# Designing a nanobody against a Comamonas thioredoxin family protein

The target is a thioredoxin family protein from Comamonas.

Target sequence: MQATAETTTWYVVCLCAQWCSTCRAYAPDFLAQAGLEQVGPAERYLWVDVEAHDDLLGDWDIETFPTLLIAQGDQPVFMGVLPPQIAVLARLVQSYKNEGAAPVGVNAAVAALWQQLRPRLADAK

Starting nanobody, numbered sequentially along the chain: EVQLVESGGGVVQPGGSLRLSCAASGSTIIFQVMAWYRQAPGKQRELVALILYGGFKISADSVKGRFTISRVNAKDTVYLQMNSLRPEDTALYYCYMLGVRRGKRLEYWGQGTLVTVSS

A model of the two together, with the target as the first chain:
Amino acid sequence: MQATAETTTWYVVCLCAQWCSTCRAYAPDFLAQAGLEQVGPAERYLWVDVEAHDDLLGDWDIETFPTLLIAQGDQPVFMGVLPPQIAVLARLVQSYKNEGAAPVGVNAAVAALWQQLRPRLADAK
Amino acid sequence: EVQLVESGGGVVQPGGSLRLSCAASGSTIIFQVMAWYRQAPGKQRELVALILYGGFKISADSVKGRFTISRVNAKDTVYLQMNSLRPEDTALYYCYMLGVRRGKRLEYWGQGTLVTVSS
């Protein structure tokens, strides 16, 4: 196993569709939160248009937007929905980073999805 | 099918306390995000407090240190303890549950319980 640098990076991924009005309303707050991130690879906030990755995500039953995926390195810890208030997302992220929260909505299929999705998003940087 | 019934609202003097209750039926709350929202006359509905998966909590800045959300999963009940109440806390308070069923986002709202803070 490589050095721990990538295993300490937190990914906060918002899965959305352009036609979703809740997504369009949420995007400014999500992107502003991404801009508050410190310089360096500690946290990455990634907005993902699910239609741009239909070959991977089309087999997923993601009909509820926004859907959040949170991972540390290769290890997803959360996949599910939240009320579309950025303070709620921030609190959830803190629970995983600082408070030892148990994984939610994660199984082998979610882990496999993340392994395929993450490289696509890293290239988008 | 899913119903949320709030209780505990009333009239209280500034500095007083109230405890709101929200009983859920038709679904267990253990796997759901539960929250309290409020709406004052002429204002938009706003988040007051929320309890996340795993029991982690958030409160709006305007109520931090004064309001505490909690839940008792065995009773399918969520509470809002409101202390040091102020006139600006006057509002209709709504219980909210967010869940997912078969990949669909399902939002449920109670009918609301009125809190009036006045001298």

Every structure and outcome described here was predicted by computation, and none was measured.

## Round 1: R102L and G103Y

In the binder's CDR3, Arg102 grazed the target's Asp61 and Glu63, and Gly103 brushed its Glu63 and Thr64. Replacing them with leucine and tyrosine ranked lower than the starting design, which remained the baseline. No reliable pose emerged. Losing a positive charge near acidic residues, or losing glycine's flexibility, could have been responsible.

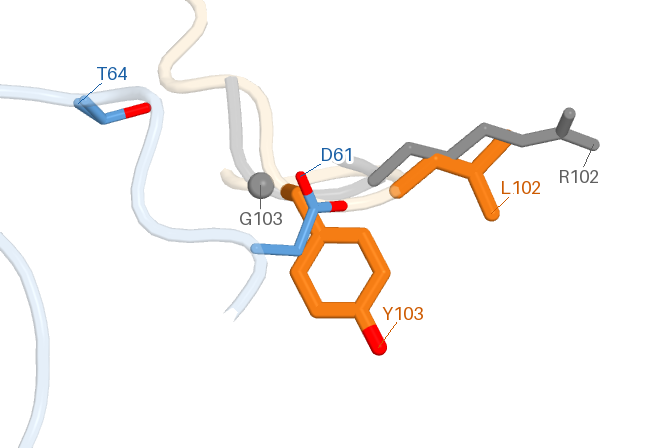
R102L and G103Y are overlaid on the earlier pose near target Asp61 and Thr64, with old side chains gray, new ones orange and target residues blue. Only one of the repeated predictions is pictured each time, with dashes for its possible hydrogen bonds; a bond that most other predictions lack is treated as absent in the text.

## Round 2: Y53T

The binder's Tyr53, in CDR2, lay against target Phe78 and Val104 and hydrogen-bonded to the backbone of target Val81. Changing it to threonine was predicted to be harmful, and the baseline stood. The binder could not be placed with confidence. Threonine keeps a hydroxyl group, but is probably too short to reproduce tyrosine's contacts.

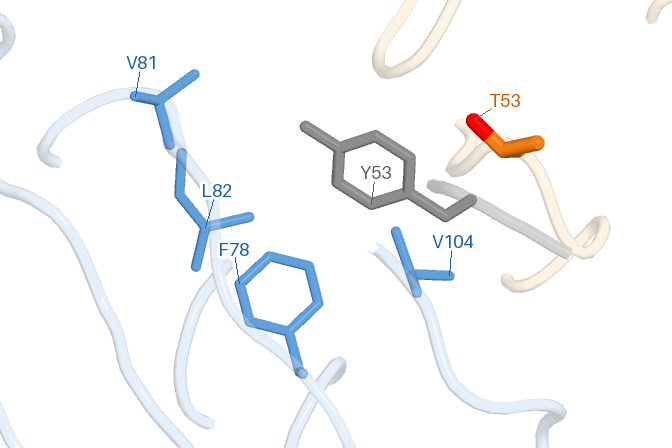
Y53T is overlaid on the earlier pose beside target Phe78, Val81, Leu82 and Val104.

## Round 3: Y53W

The same tyrosine, with its packing and its hydrogen bond to target Val81, was changed to tryptophan. Predicted affinity decreased, so tyrosine stayed. The pose was again uncertain. Since both a smaller residue and a larger aromatic one fared worse, this pose may have depended on tyrosine's particular shape and hydroxyl position.

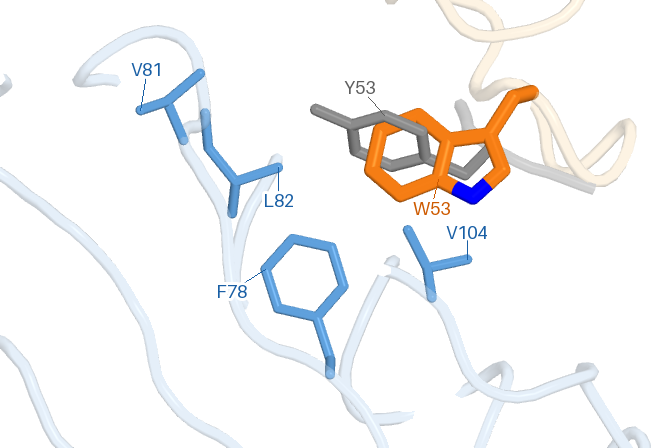
Y53W is shown on the earlier pose among target Phe78, Val81, Leu82 and Val104.

## Round 4: V33L and G103Y

The binder's Val33, in CDR1, rested on target Pro83, while its Gly103 lay lightly against target Glu63 and Thr64. The pair of larger replacements was predicted to be deleterious and was dropped. There was no dependable pose to inspect. G103Y had now appeared in two lower-ranked variants, which cast suspicion on it without clearing either partner.

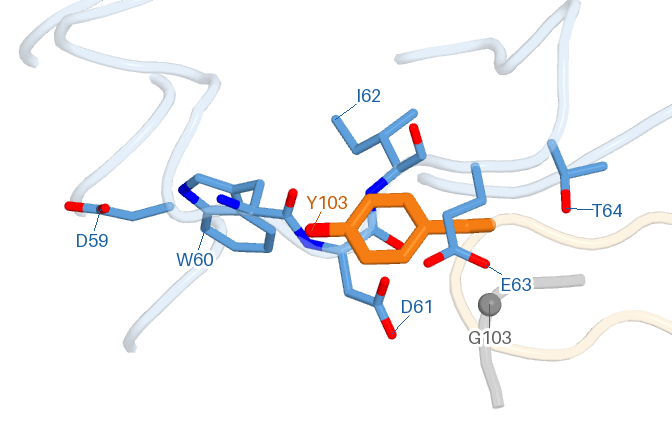
G103Y is superimposed on the earlier pose alongside target residues Asp59 through Thr64.

## Round 5: Y96W and K104N

This round changed two binder residues in CDR3: Tyr96, which packed against target Pro83, and Lys104, which just reached target Glu63 and Thr64. The variant ranked lower and was set aside. Its placement was unresolved. Tryptophan may have crowded the proline, but its effect could not be separated from that of the asparagine.

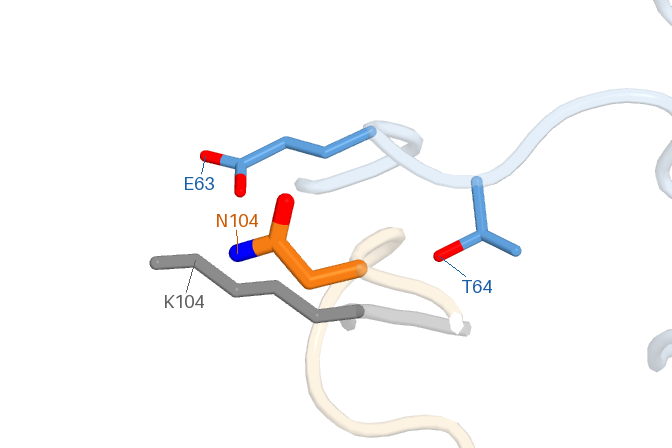
K104N is overlaid on the earlier pose near target Glu63 and Thr64.

## Round 6: L52F and L98I

The binder's Leu52, in CDR2, touched Arg91 and Leu92 on a target helix. Its Leu98, in CDR3, covered the target loop residues Val81, Leu82 and Pro83. With phenylalanine and isoleucine in their places, predicted affinity increased, and this became the baseline.

Phe52 packed against target Phe78, Leu82, Leu92 and Val104, while Ile98 kept target Leu82 and Pro83 but lost Val81. Elsewhere, binder Gln32 reached target Val81 and binder Leu47 reached target Val88. Binder Phe56 gained target Val104 and lost Ser95, and binder Tyr53 lost its contact with target Val104. The aromatic ring plausibly filled a hydrophobic hollow better than leucine had, although neither change was tested alone.

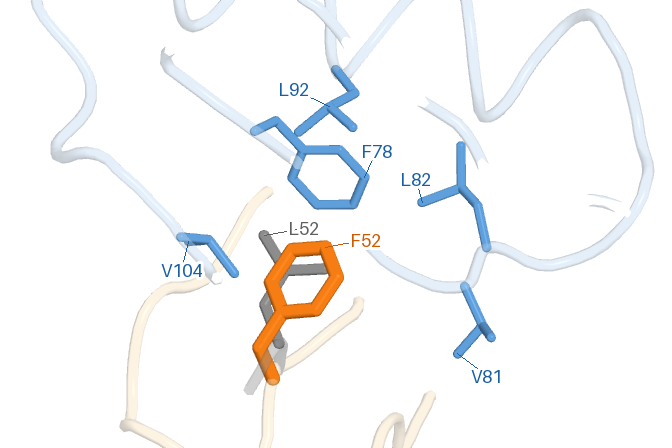
L52F is shown with the old binder laid onto the new pose, among target Phe78, Val81, Leu82, Leu92 and Val104.

## Round 7: K104D

The binder's Lys104, now only brushing target Thr64, was changed to aspartate, reversing its charge. This was predicted to be beneficial and was carried forward. Asp104 made no persistent contact with the target, so the contacts did not explain the gain. An effect on the shape of CDR3 was one possibility.

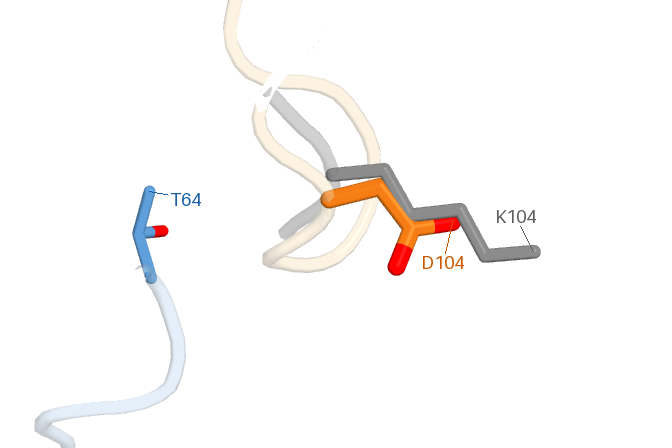
K104D is shown near target Thr64.

## Round 8: F56R and D104K

The binder's Phe56, in CDR2, lay against target Ala101 and Val104, whereas its Asp104 had no lasting contact. Arginine replaced the first, and lysine returned at the second. Predicted affinity decreased sharply, and the baseline was kept.

No trustworthy pose was obtained. D104K undid the previous gain, and arginine may have added to the cost by bringing a charge to a nonpolar patch.

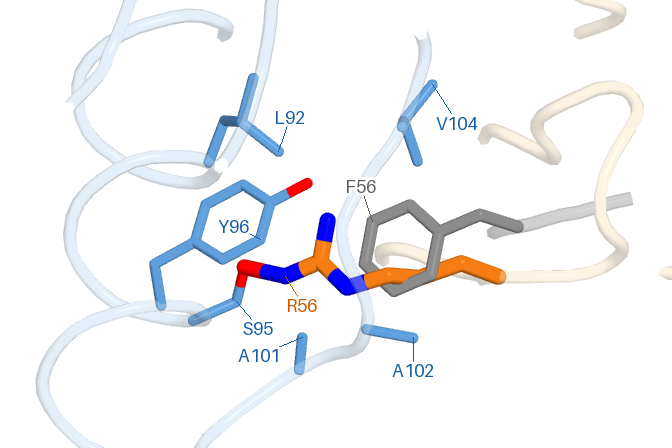
F56R is shown beside target Leu92, Ser95, Tyr96, Ala101, Ala102 and Val104.

## Round 9: F52Y and E107L

The binder's Phe52 sat among target Phe78, Leu82, Leu92 and Val104, and its Glu107, in CDR3, skimmed target Pro84. Changing them to tyrosine and leucine ranked far lower, so both were discarded. The model gave no clear pose. Burying a hydroxyl among hydrophobic side chains is usually costly, which made F52Y a plausible cause, though E107L could have contributed.

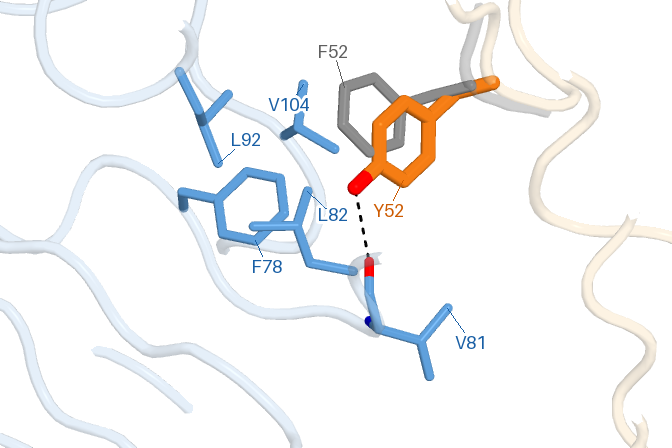
F52Y is shown among target Phe78, Val81, Leu82, Leu92 and Val104.

## Round 10: S59D and R105K

The binder's Ser59, in CDR2, hydrogen-bonded through its backbone to target Arg91. Its Arg105, in CDR3, hydrogen-bonded to the backbone of target Leu82. Substituting aspartate and lysine was predicted to be very harmful, and the baseline was unchanged. With no credible pose, the cause stayed open. Lysine preserves arginine's charge but not its reach, and aspartate might have disturbed the backbone around binder position 59.

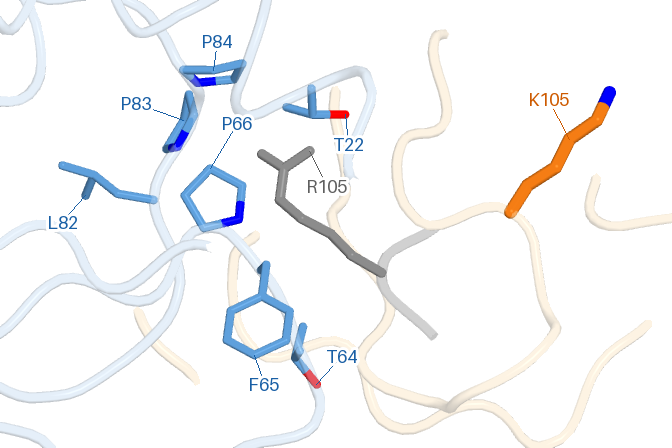
R105K is overlaid on the earlier pose near target Thr64, Phe65, Pro66 and Leu82.

## Round 11: L50I and S59T

Two conservative changes were made in the binder's CDR2, at Leu50, which packed on target Pro83, and at Ser59, whose backbone bonded to target Arg91. The variant ranked much lower and was not kept.

Both contacts survived, but binder Phe52 lost its packing against target Leu92. Isoleucine and threonine both branch close to the backbone, and either might have nudged CDR2 out of position. The visible difference was small for so large a predicted loss.

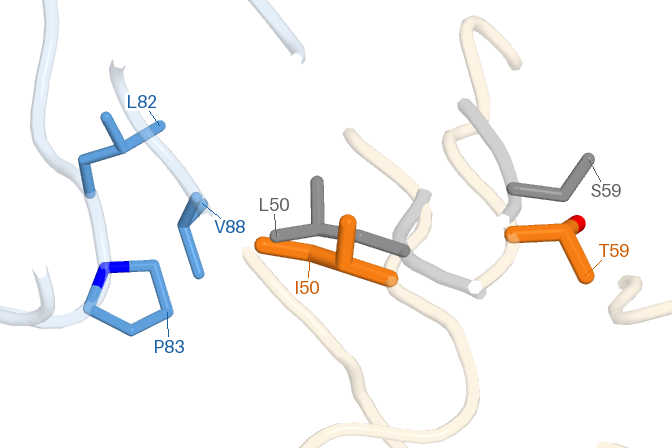
L50I and S59T are shown with target Leu82, Pro83 and Val88.

## Round 12: F52Y and I98A

Tyrosine again replaced the binder's Phe52, which contacted target Phe78, Leu82, Leu92 and Val104. Alanine replaced its Ile98, which covered target Leu82 and Pro83. The pair was predicted to be strongly deleterious, leaving the baseline in place.

No pose could be assigned confidently. The result was consistent with a hydroxyl being unwelcome at binder position 52, but alanine also removed much of the hydrophobic surface at position 98.

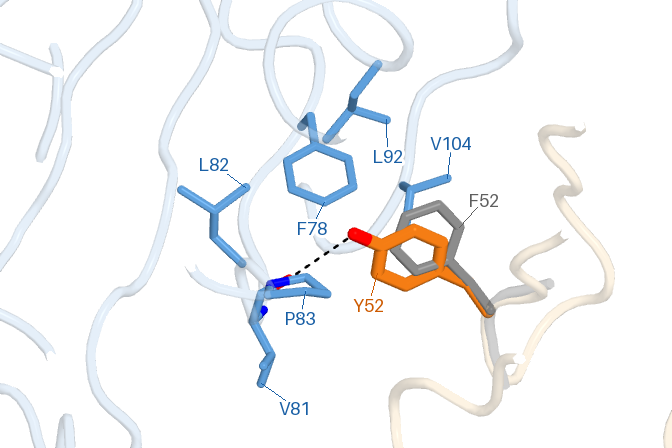
F52Y is shown with target Phe78, Val81, Leu82, Pro83, Leu92 and Val104.

## Round 13: F56M and I98L

The binder's Phe56, against target Ala101 and Val104, became methionine. Its Ile98, against target Leu82 and Pro83, reverted to leucine. Together these were predicted to be helpful, and the variant became the baseline.

Met56 kept the old contacts and added target Tyr96 and Ala102, while Leu98 regained target Val81. Binder Asp61 formed a salt bridge with target Arg91, and binder Val100 met target Val81 as binder Val33 left it. Flexible methionine may have followed the surface better than a rigid ring, and leucine may have covered the target loop more fully. Either could account for the gain.

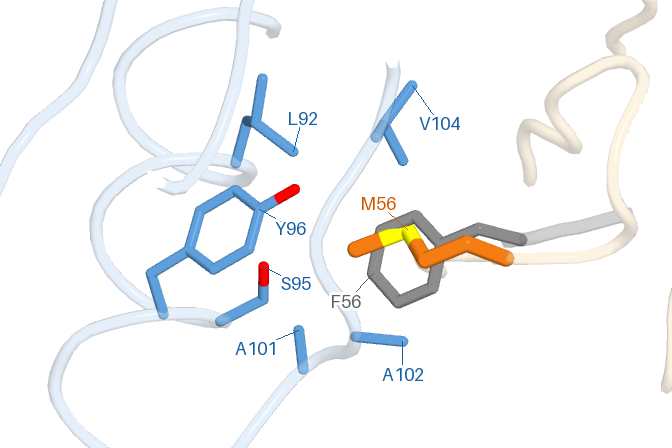
F56M is shown beside target Leu92, Ser95, Tyr96, Ala101, Ala102 and Val104.

## Round 14: G54A and R101L

Neither the binder's Gly54, in CDR2, nor its Arg101, in CDR3, made steady contact with the target. Changing them to alanine and leucine was predicted to be neutral, and the baseline was retained. The new residues did not engage the target either, which probably explains why they mattered so little.

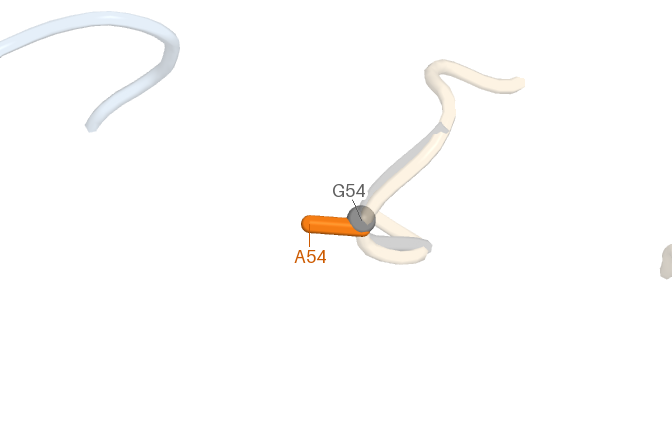
G54A is shown with no target residue close enough to draw.

## Round 15: L98T

The binder's Leu98, spanning target Val81, Leu82 and Pro83, was changed to threonine. Predicted affinity decreased steeply, so leucine stayed. Thr98 held no steady contact with the target. As a lone change, this was direct evidence that the position mattered, most likely because a short, polar side chain could not cover the nonpolar loop.

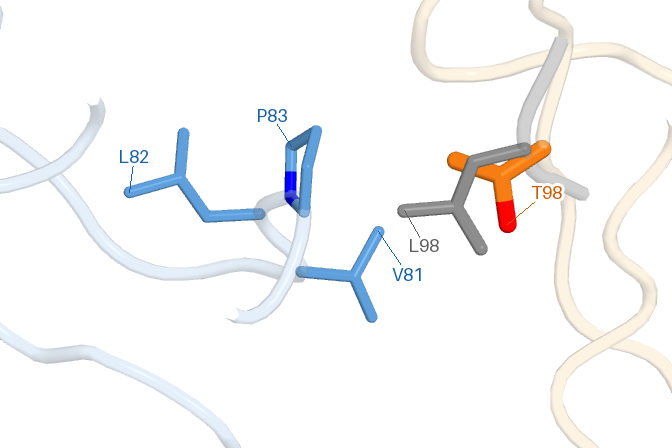
L98T is shown next to target Val81, Leu82 and Pro83.

## Round 16: R105V

The binder's Arg105 packed on target Pro66 and hydrogen-bonded to the backbone of target Leu82. A change to valine was predicted to be harmless but no improvement, and it was not adopted.

Val105 touched target Pro66 and Val81 and formed a backbone-to-backbone hydrogen bond with target Phe65. The backbone of binder Gly103 exchanged its bond to target Thr64 for bonds to the backbones of target Glu63 and Phe65, while the backbone of binder Arg101 bonded to target Thr64. This new pairing apparently compensated for the lost arginine. Its charge was therefore dispensable here, which shifted some suspicion in round 10 toward S59D.

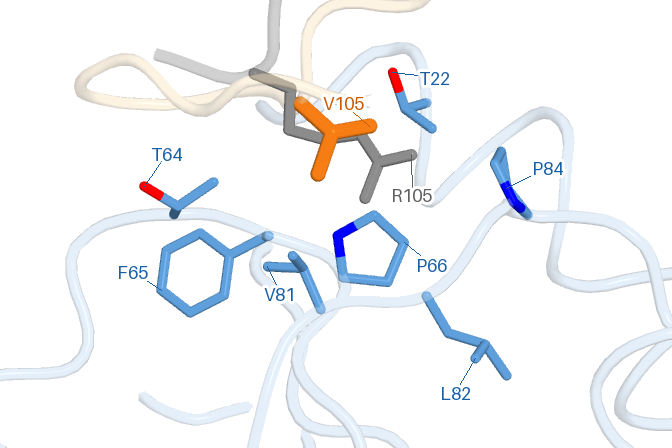
R105V is shown with target Thr64, Phe65, Pro66, Val81 and Leu82.

## Round 17: S59N and L98Y

Asparagine replaced the binder's Ser59, whose backbone bonded to target Arg91, and tyrosine replaced its Leu98, which lay over target Val81, Leu82 and Pro83. The design ranked far below the baseline and was rejected.

Asn59 kept the bond, and Tyr98 even extended its packing to target Pro84. However, binder Leu47 lost target Val88, binder Leu50 lost target Pro83, and binder Arg105 lost its bond to target Leu82. The bulky ring may have wedged the surfaces apart, though S59N could share the blame. Extra contact at one residue can cost contacts elsewhere.

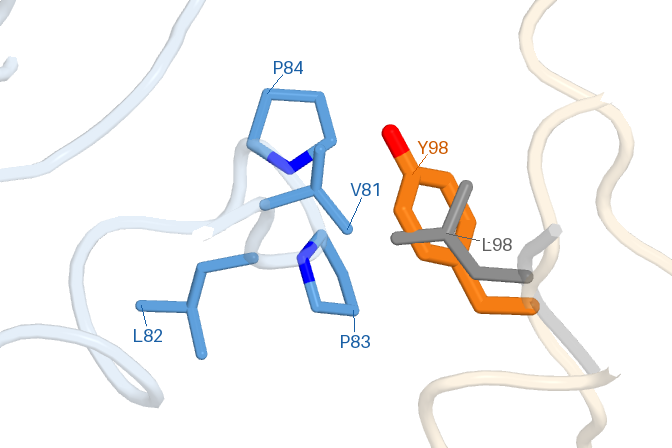
L98Y is shown against target Val81, Leu82, Pro83 and Pro84.

## Round 18: I58Q and S59W

In CDR2, the binder's Ile58 packed against target Arg91 and Leu92, beside the backbone bond from its Ser59 to target Arg91. Glutamine and tryptophan at these positions were predicted to be highly deleterious, and the baseline held. The pose could not be established. A polar replacement for isoleucine and a much larger one for serine could each have spoiled the fit against the target helix.

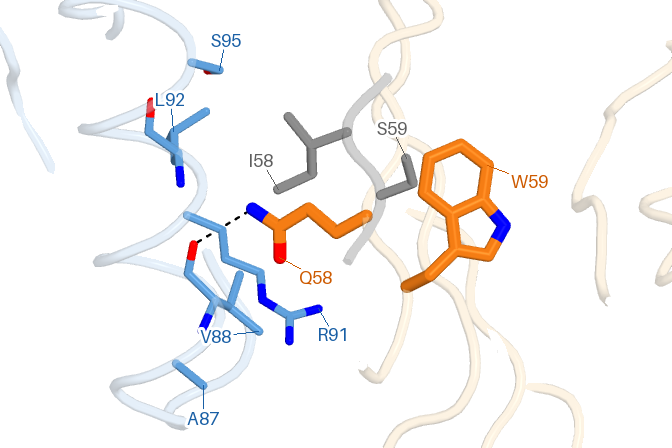
I58Q and S59W are shown near target Ala87, Val88, Arg91, Leu92 and Ser95.

## The resulting design

The best design was the baseline from round 13. It carried L52F, F56M and K104D, ranked far higher than the start, and had a confidently predicted interface.

Final sequence: EVQLVESGGGVVQPGGSLRLSCAASGSTIIFQVMAWYRQAPGKQRELVALIFYGGMKISADSVKGRFTISRVNAKDTVYLQMNSLRPEDTALYYCYMLGVRRGDRLEYWGQGTLVTVSS

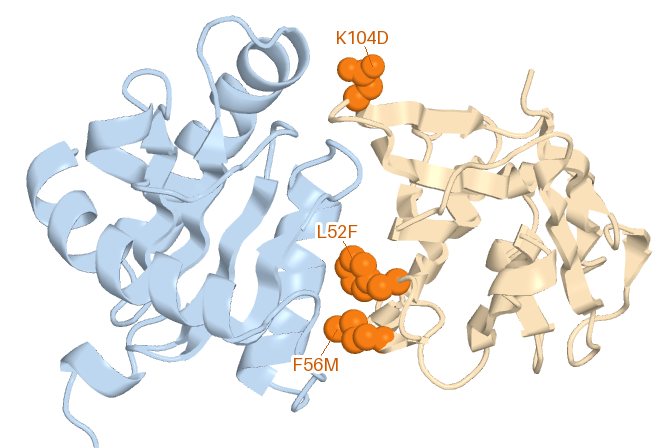
The whole final complex shows the target in pale blue, the binder in pale orange and the side chains that differ from the start as orange spheres.

## What the predictions favor

The predictions favored a closely fitted hydrophobic core. Phenylalanine at binder position 52 occupied the patch formed by target Phe78, Leu82, Leu92 and Val104, and methionine at 56 suited the neighboring target Tyr96, Ala101 and Ala102. The target loop from Val81 to Pro83 called for a medium-sized aliphatic side chain at binder position 98, with leucine in the best design. Binder Val33, Leu50 and Tyr96 also surrounded target Pro83, while binder Leu47 and Ile58 met the target helix.

Polar contacts bordered this core. Target Arg91 paired with binder Asp61 and the backbone of binder Ser59, target Gln85 with binder Tyr37, and target Glu99 with binder Lys64. Aspartate was preferred over lysine at binder position 104 for reasons the contacts did not reveal, and position 105 accepted arginine or valine.

The clearest changes to avoid were threonine at binder position 98 and, at least in the starting design, replacements of binder Tyr53. Paired changes also argued, less directly, against tyrosine at binder positions 52, 98 and 103, arginine at 56, and replacing Ser59.